# Nanobody design against the inhibitor I9 domain of subtilisin-like protease 9

The binder, a nanobody, covers a strand-built face of the inhibitor I9 domain of *Arthroderma otae* subtilisin-like protease 9. The surface has a hydrophobic, phenylalanine-rich center, bordered by charged side chains and the C-terminal tail. All structures and binding effects here come from computation, not measurement.

Target sequence: SYIVVMKGAVTEAEFKDHQVWASRIHRRSKRDGAADGLDGLKTTFDFQGFKAYCGTFDKESIERITRSSDVDYVEADRVVKM

Starting nanobody: EVQLQASGGGLVQAGGSLRLSCAASGRIFRPLVMAWFRQAPGKEREFVTAINWRRGSTSYTDSVKGRFTISRDNAKNTVYLEMNSLKPEDTAVYYCATVVLYTDSETGDLAMPLYWGQGTQVTVSS

Predicted structure:
């Protein structure tokens, strides 16, 4: 799983457009069989101008997402059970 | 599990300064954001300031801008709130909070919850 963090200048509209685009990346990868068992974008977070989302993506998809001009950085998540 | 411990509150005269600390503990702790909120008696909890853990970029509510400074020490898993030029309106219980990504080990569901620490009382006398 991955956390995708948006640049600070990204607007609400740009964030929503990015989410649509990232979901299309995942759907294409799933159609091609590379993302079987993965869900793509799962949860969004918008906190006081800080915008991020998390999800499960195959390596090629997350590499494409990381290259987006709207993305500040991406981290592979390390899970802490509640 | 993530545990947050806020400290450094107290009684101070208007115009004075205080420095709050919030230490995070747990076996693995990697926040996305750490933040301070405050709650005055009879009011809703309100946002004060936040810091992006990796980049160090900050945001502040307008009423504290220029007076409060958030900072972090990644090595100690600690966030600080330096409060200067304190006003009676700043009187509140101050809470630290964090956003952490987690996966439910049974379902595999992802979540980015906001975890709250114990609060610390700040009282500013005129």

Numbering is sequential along each chain, not by an antibody scheme. Each step mutates the parent, the best design so far, and is compared with it. Mutated residues always belong to the binder, and the partners they contact belong to the target.

## Step 1. Arg55→Leu/Val99→Ile/Tyr102→His/Tyr115→Asp

Binding-wise, this variant is predicted to be severely impaired. In the parent, CDR2's Arg55 forms a salt bridge and a backbone hydrogen bond with target Asp72. In CDR3, Val99 meets Phe45 and both tyrosines meet Met82. The variant cannot be placed reliably. Leucine cannot make arginine's polar bonds, a plausible cost among several. The starting design stays.

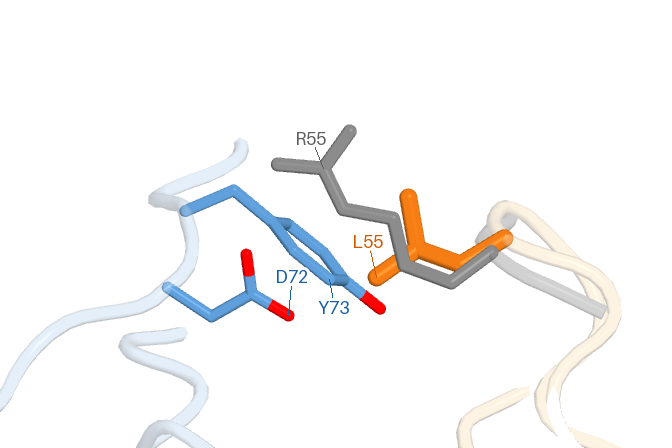
Arg55→Leu near target Asp72 and Tyr73, laid onto the parent's pose, with the old side chain gray, the new one orange and target residues blue. Dashes in these pictures mark polar contacts in a single prediction; the description keeps to bonds found in a majority of the models.

## Step 2. Arg54→Tyr/Ser105→Trp

Swap in this pair and the nanobody ends up a weaker predicted binder. In the parent, Arg54 (CDR2) lies against target Tyr73 and pairs with Glu75, while Ser105 (CDR3) hydrogen-bonds to Lys81. The variant's pose is uncertain, but tyrosine lacks the charge for that salt bridge. Neither mutation is kept.

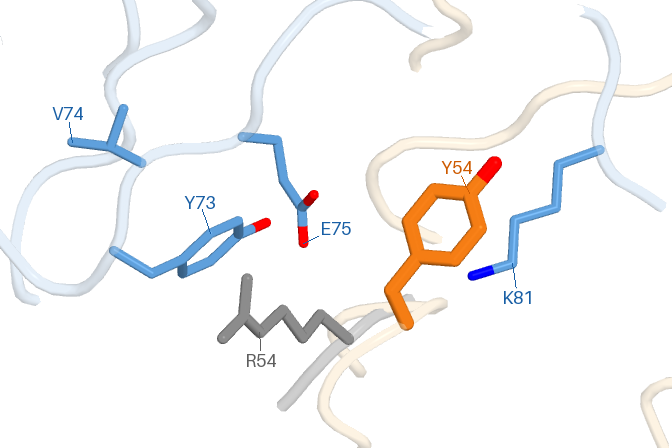
Arg54→Tyr with target Tyr73, Val74 and Glu75.

## Step 3. Val33→Thr/Leu110→Ile

The computed call on this pair is strongly unfavorable. The parent's Val33 (CDR1) rests on target Phe47 and Phe50, and Leu110 (CDR3) on Lys42, Cys54 and Gly55. No dependable pose emerges. A hydroxyl may suit the aromatic patch poorly, or isoleucine's branching may disturb CDR3. The parent stands.

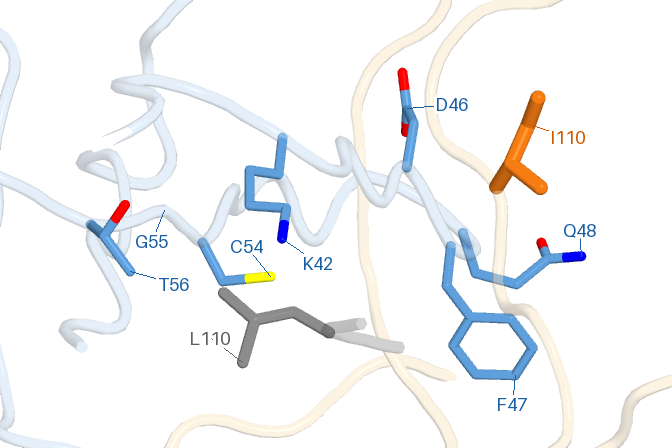
Leu110→Ile laid onto the parent's pose, with target Lys42, Cys54 and Gly55 among the residues drawn.

## Step 4. Thr103→Ile/Leu110→Trp

This CDR3 pair is a predicted gain for binding. Trp110 keeps leucine's packing partners and extends over target Ser1, Thr43 and Thr56. Ile103 only grazes Val80, where threonine lay against Val79, and binder Arg55 loses its backbone hydrogen bond. The broad indole is the likelier source of the gain, though it is not tested alone. This variant becomes the parent.

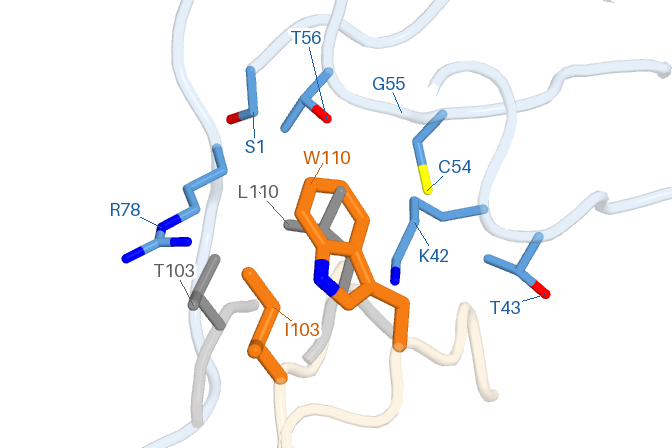
Leu110→Trp and Thr103→Ile with target Ser1, Lys42, Thr43, Cys54, Gly55 and Thr56.

## Step 5. Arg27→Ser/Ser59→Thr

These mutations have a neutral influence on predicted binding. Arg27 (CDR1) only brushes target Val80, and serine makes no lasting contact. In CDR2, either residue at 59 just reaches Gln48. Both sites appear peripheral in this pose, and the parent is retained.

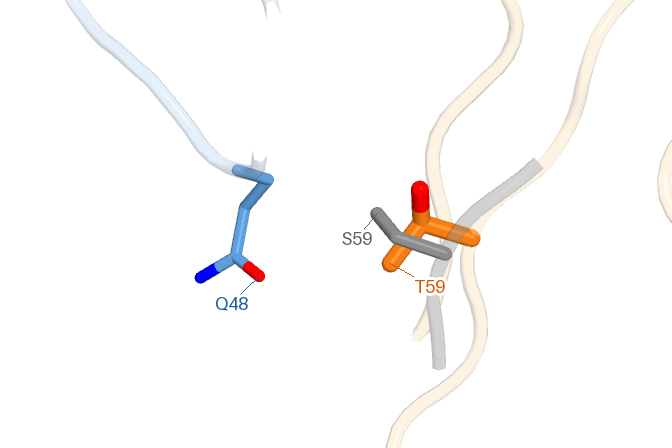
Ser59→Thr beside target Gln48.

## Step 6. Arg55→Ser/Trp110→Leu

In the model, binding is heavily impaired for this variant. Ser55 gives up the salt bridge to target Asp72, and Leu110 holds only Cys54 from tryptophan's wide footprint. Binder Arg30 also moves close to the like-charged Arg78. Weakening two separate anchors probably explains the large drop, and the pair is discarded.

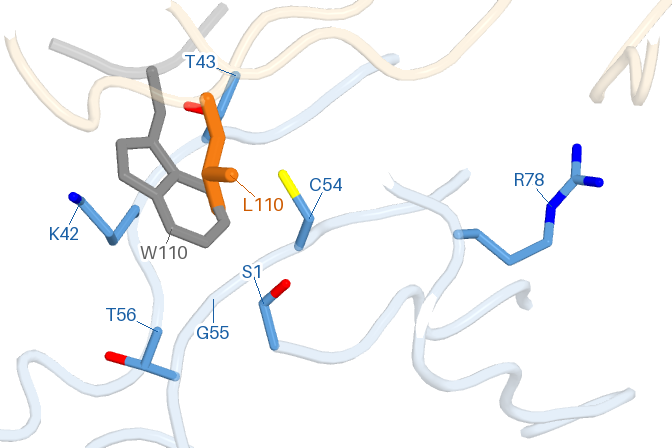
Trp110→Leu with target Ser1, Lys42, Thr43, Cys54, Gly55 and Thr56.

## Step 7. Phe29→Leu/Trp110→Ala

With these mutations, the nanobody is expected to bind more weakly. Ala110 retains only target Cys54. Leu29 (CDR1) skims Val79, where phenylalanine had no stable partner. Binder Asp109 gains a salt bridge to Lys42, apparently too little to offset lost packing here and on Ile3, Phe47 and Phe50. The parent stays.

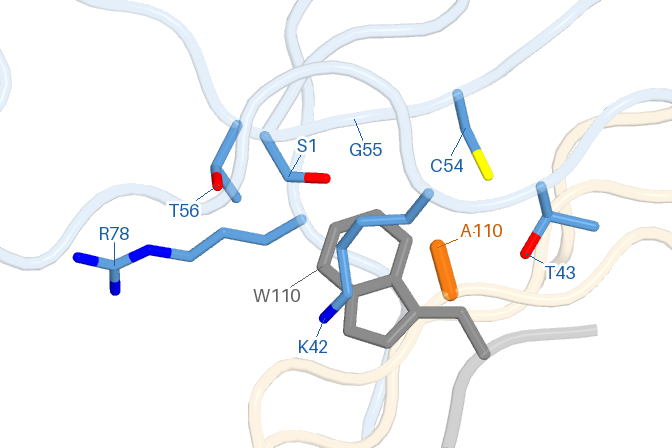
Trp110→Ala with target residues including Ser1, Lys42 and Cys54.

## Step 8. Trp110→Leu/Met112→Ile

On evaluation, this pair is predicted to be highly unfavorable. In the parent, Met112 (CDR3) lies across target Thr43, Phe45 and Cys54, sharing a patch with Trp110. The variant has no trustworthy pose. Shorter side chains may leave this patch underfilled, and neither is carried forward.

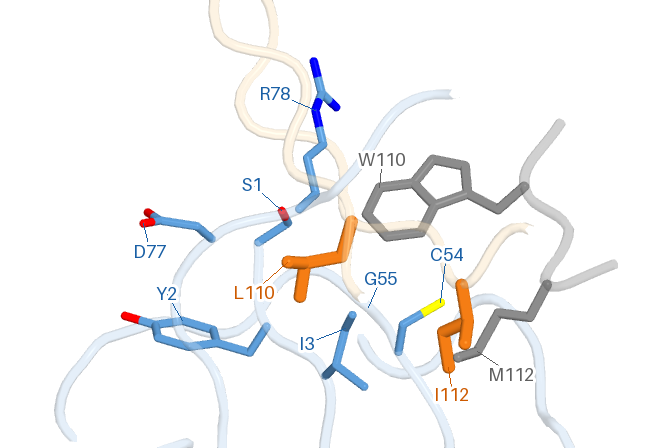
Trp110→Leu and Met112→Ile laid onto the parent's pose, near target Ser1, Ile3, Cys54 and Gly55.

## Step 9. Asn52→His/Arg54→Ala/Tyr102→Ser/Ile103→Val

This set is a large loss for modelled binding. The parent's CDR2 sets Asn52 against target Phe50 and Arg54 against Tyr73, while Tyr102 and Ile103 lightly touch the tail. Alanine would give up most of that Tyr73 contact, but with the pose unresolved the cause stays open. The parent is unchanged.

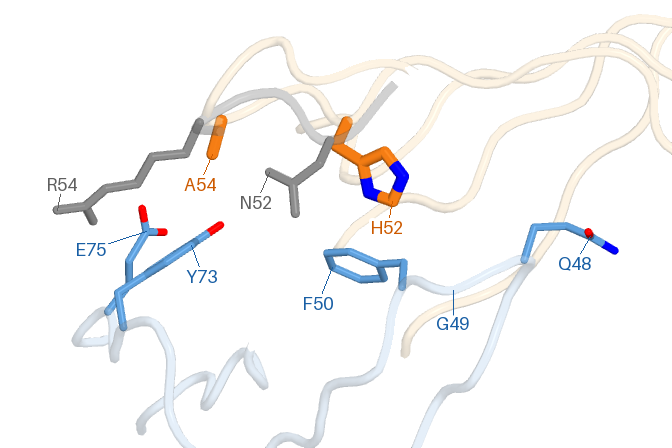
Asn52→His and Arg54→Ala with target Phe50, Tyr73 and Glu75.

## Step 10. Leu101→Tyr/Ala111→Tyr

These CDR3 mutations disfavor binding in the prediction. Tyr101 keeps target Ile3 and hydrogen-bonds to Asp77, but drops leucine's contacts with Cys54 and Val79. Position 111 trades a faint touch on Thr43 for one on Met82, and Trp110 loses Thr43. The new hydrogen bond seemingly fails to repay the lost packing, so the parent stays.

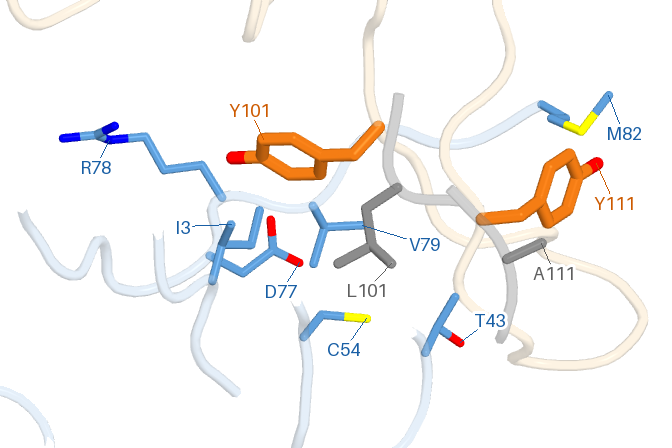
Leu101→Tyr and Ala111→Tyr with target Ile3, Thr43, Cys54, Asp77, Val79 and Met82.

## Step 11. Arg27→Leu/Asn52→Phe

Predicted binding is impaired in this variant. Leu27 loses arginine's slight contact with target Val80. Phe52 adds Gly49 to the existing Phe50 contact, yet Trp110 slips off Thr43 and Gly55. A ring at 52 may nudge the binder out of register. The pair is set aside.

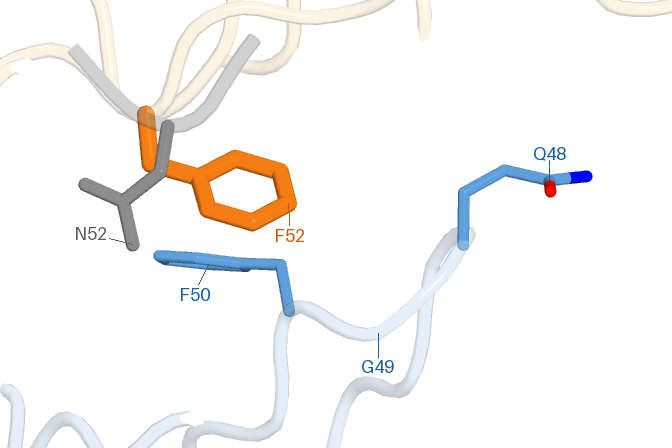
Asn52→Phe with target Gln48, Gly49 and Phe50.

## Step 12. Arg27→Phe/Leu32→Ile/Asn52→Tyr/Gly108→Asp

Introduce these together and the modelled binder ends up much weaker. Phe27 finds no regular partner, Ile32 (CDR1) keeps target Phe50 but loses Ile3, and Tyr52 stays on Phe50. Asp108 (CDR3) gains a salt bridge to Lys81, while Trp110 loses Thr43 and Met112 loses Cys54. Looser packing may contribute, though the contacts hardly explain so large a drop. The parent remains.

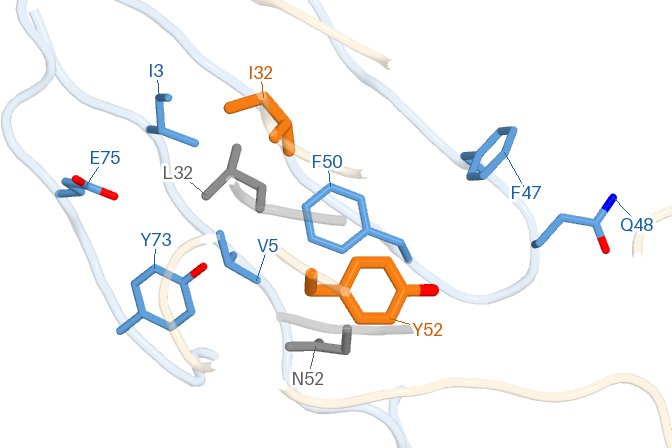
Leu32→Ile and Asn52→Tyr with target residues including Ile3, Phe47 and Phe50.

## Step 13. Leu101→Ile/Pro113→Asn

The computed verdict on this CDR3 pair is favorable. Ile101 gives up target Cys54, keeps Ile3 and Val79, and forms a main-chain hydrogen bond with Val80. Asn113 brushes Phe45, where proline had no steady contact. Trp110 gains Val79 and Met112 gains Tyr53. A branched residue and the removal of proline may help the loop align with the tail. This is the new parent.

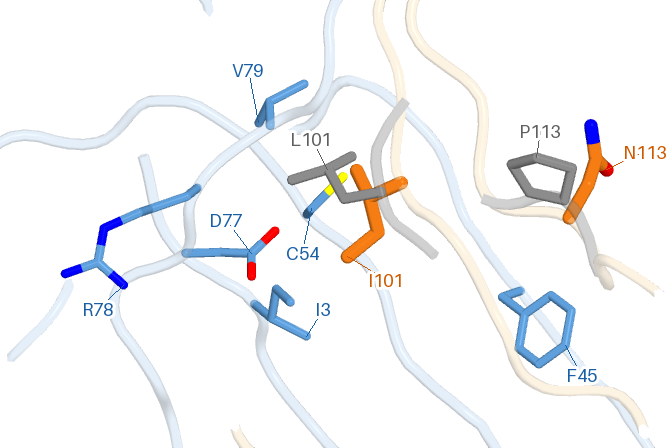
Leu101→Ile and Pro113→Asn with target Ile3, Phe45, Cys54 and Val79.

## Step 14. Leu32→Asp/Tyr102→Leu/Ile103→Met/Ser105→Ala

This set is a gain for predicted binding. The pose shifts. Asp32 keeps target Phe50, leaves Ile3 and Tyr73, and forms a salt bridge with Arg78, despite the like-charged Glu75 nearby. On the tail, Leu102 makes lighter contact than tyrosine, while Met103 and Ala105 rest on Val80 and Met82 without their predecessors' hydrogen bonds.

In CDR2, Asn52 now hydrogen-bonds to Tyr73 and Arg55 to the Asp72 backbone. The new charge pair and reseated CDR2 plausibly outweigh the losses, but no single mutation can be credited. The whole set carries forward.

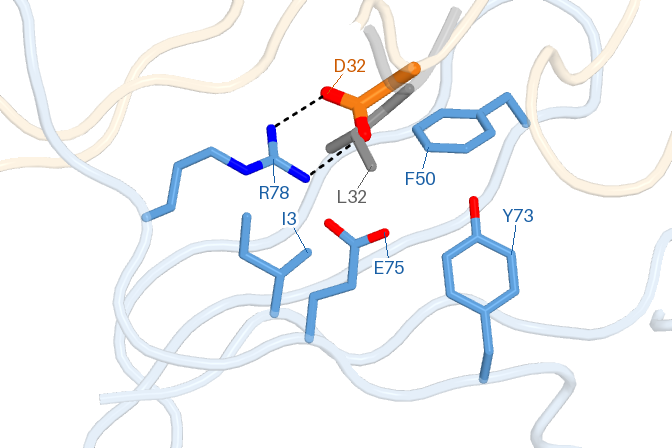
Leu32→Asp with target Ile3, Phe50, Tyr73, Glu75 and Arg78.

## Step 15. Val33→Ile/Asp109→Gly

This pair works against modelled binding. Ile33 meets target Phe47 and Phe50 just as valine does, but nearby Ala35 in CDR1 loses Phe47. Neither residue at CDR3 position 109 holds a contact. Crowding at 33 or a looser loop could be responsible, though the contacts say little. The parent is kept.

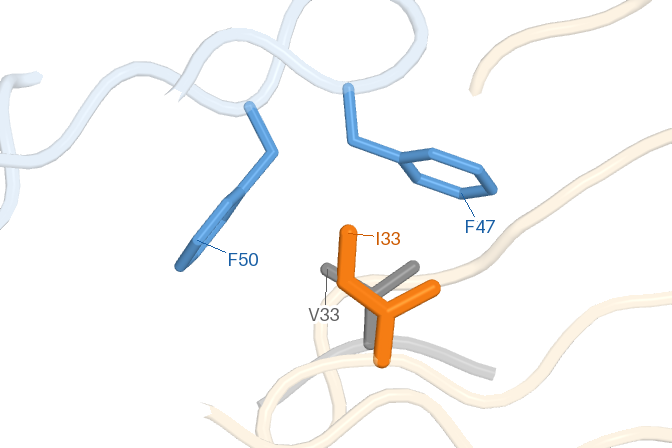
Val33→Ile against target Phe47 and Phe50.

## Step 16. Asp32→Trp/Ala35→Phe/Arg54→Leu/Trp110→Thr

Binding-wise, this variant is predicted to be impaired. The pose shifts as Trp32 spreads over target Ile3, Val5, Phe45, Phe50 and Ala52, and Phe35 adds Phe45 to its Phe47 contact. The salt bridges from 32 to Arg78 and from 54 to Glu75 disappear. Thr110 meets Lys42 and Thr43, whereas the parent's tryptophan covers Ser1, Ile3, Phe45, Cys54 and Arg78. Extra central bulk apparently cannot replace those anchors, and the parent stays.

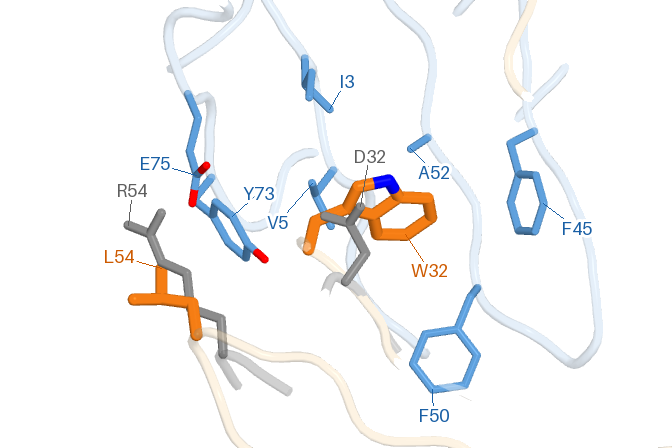
Asp32→Trp and Arg54→Leu with target Ile3, Val5, Phe45, Phe50, Ala52, Tyr73 and Glu75.

## The resulting design

The best design comes from step 14 and carries Leu32→Asp/Leu101→Ile/Tyr102→Leu/Thr103→Met/Ser105→Ala/Leu110→Trp/Pro113→Asn. It is predicted to bind far better than the start, with moderate confidence in its interface.

Final nanobody: EVQLQASGGGLVQAGGSLRLSCAASGRIFRPDVMAWFRQAPGKEREFVTAINWRRGSTSYTDSVKGRFTISRDNAKNTVYLEMNSLKPEDTAVYYCATVVILMDAETGDWAMNLYWGQGTQVTVSS

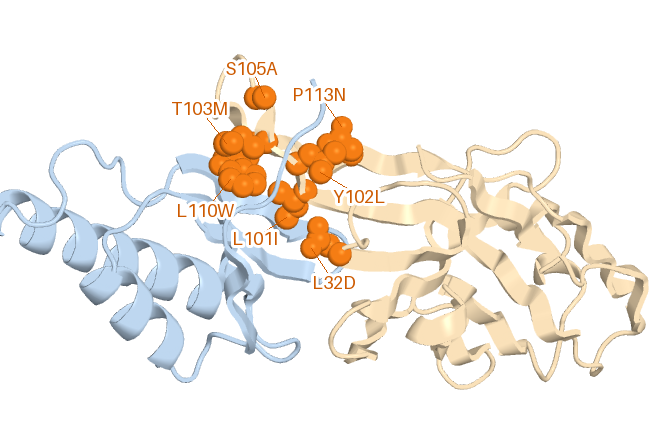
The final complex, with the target pale blue, the binder pale orange and side chains that differ from the start as orange spheres.

## What this target wants

The predictions favor compact or flexible hydrophobic side chains over the target's Ile3, Phe45, Phe47 and Phe50. Binder Val33, Ala35, Val99, Ile101 and Met112 supply these, joined by framework Phe37. They also favor a broad aromatic at binder position 110, reaching target Ser1 and Cys54.

At the rim, the favored design matches charges: binder Arg54 with target Glu75, Arg55 with Asp72, and Asp32 with Arg78. Its small, polar Asn52 hydrogen-bonds to Tyr73, while nonpolar Met103 and Ala105 meet the target's tail.

Because mutations come in groups, the cautions are inferences. The predictions argue against shrinking binder Trp110, removing either CDR2 arginine, placing a ring at 52, or departing from valine at 33. They also suggest that a new salt bridge or hydrogen bond is a poor trade when packing on the central face loosens.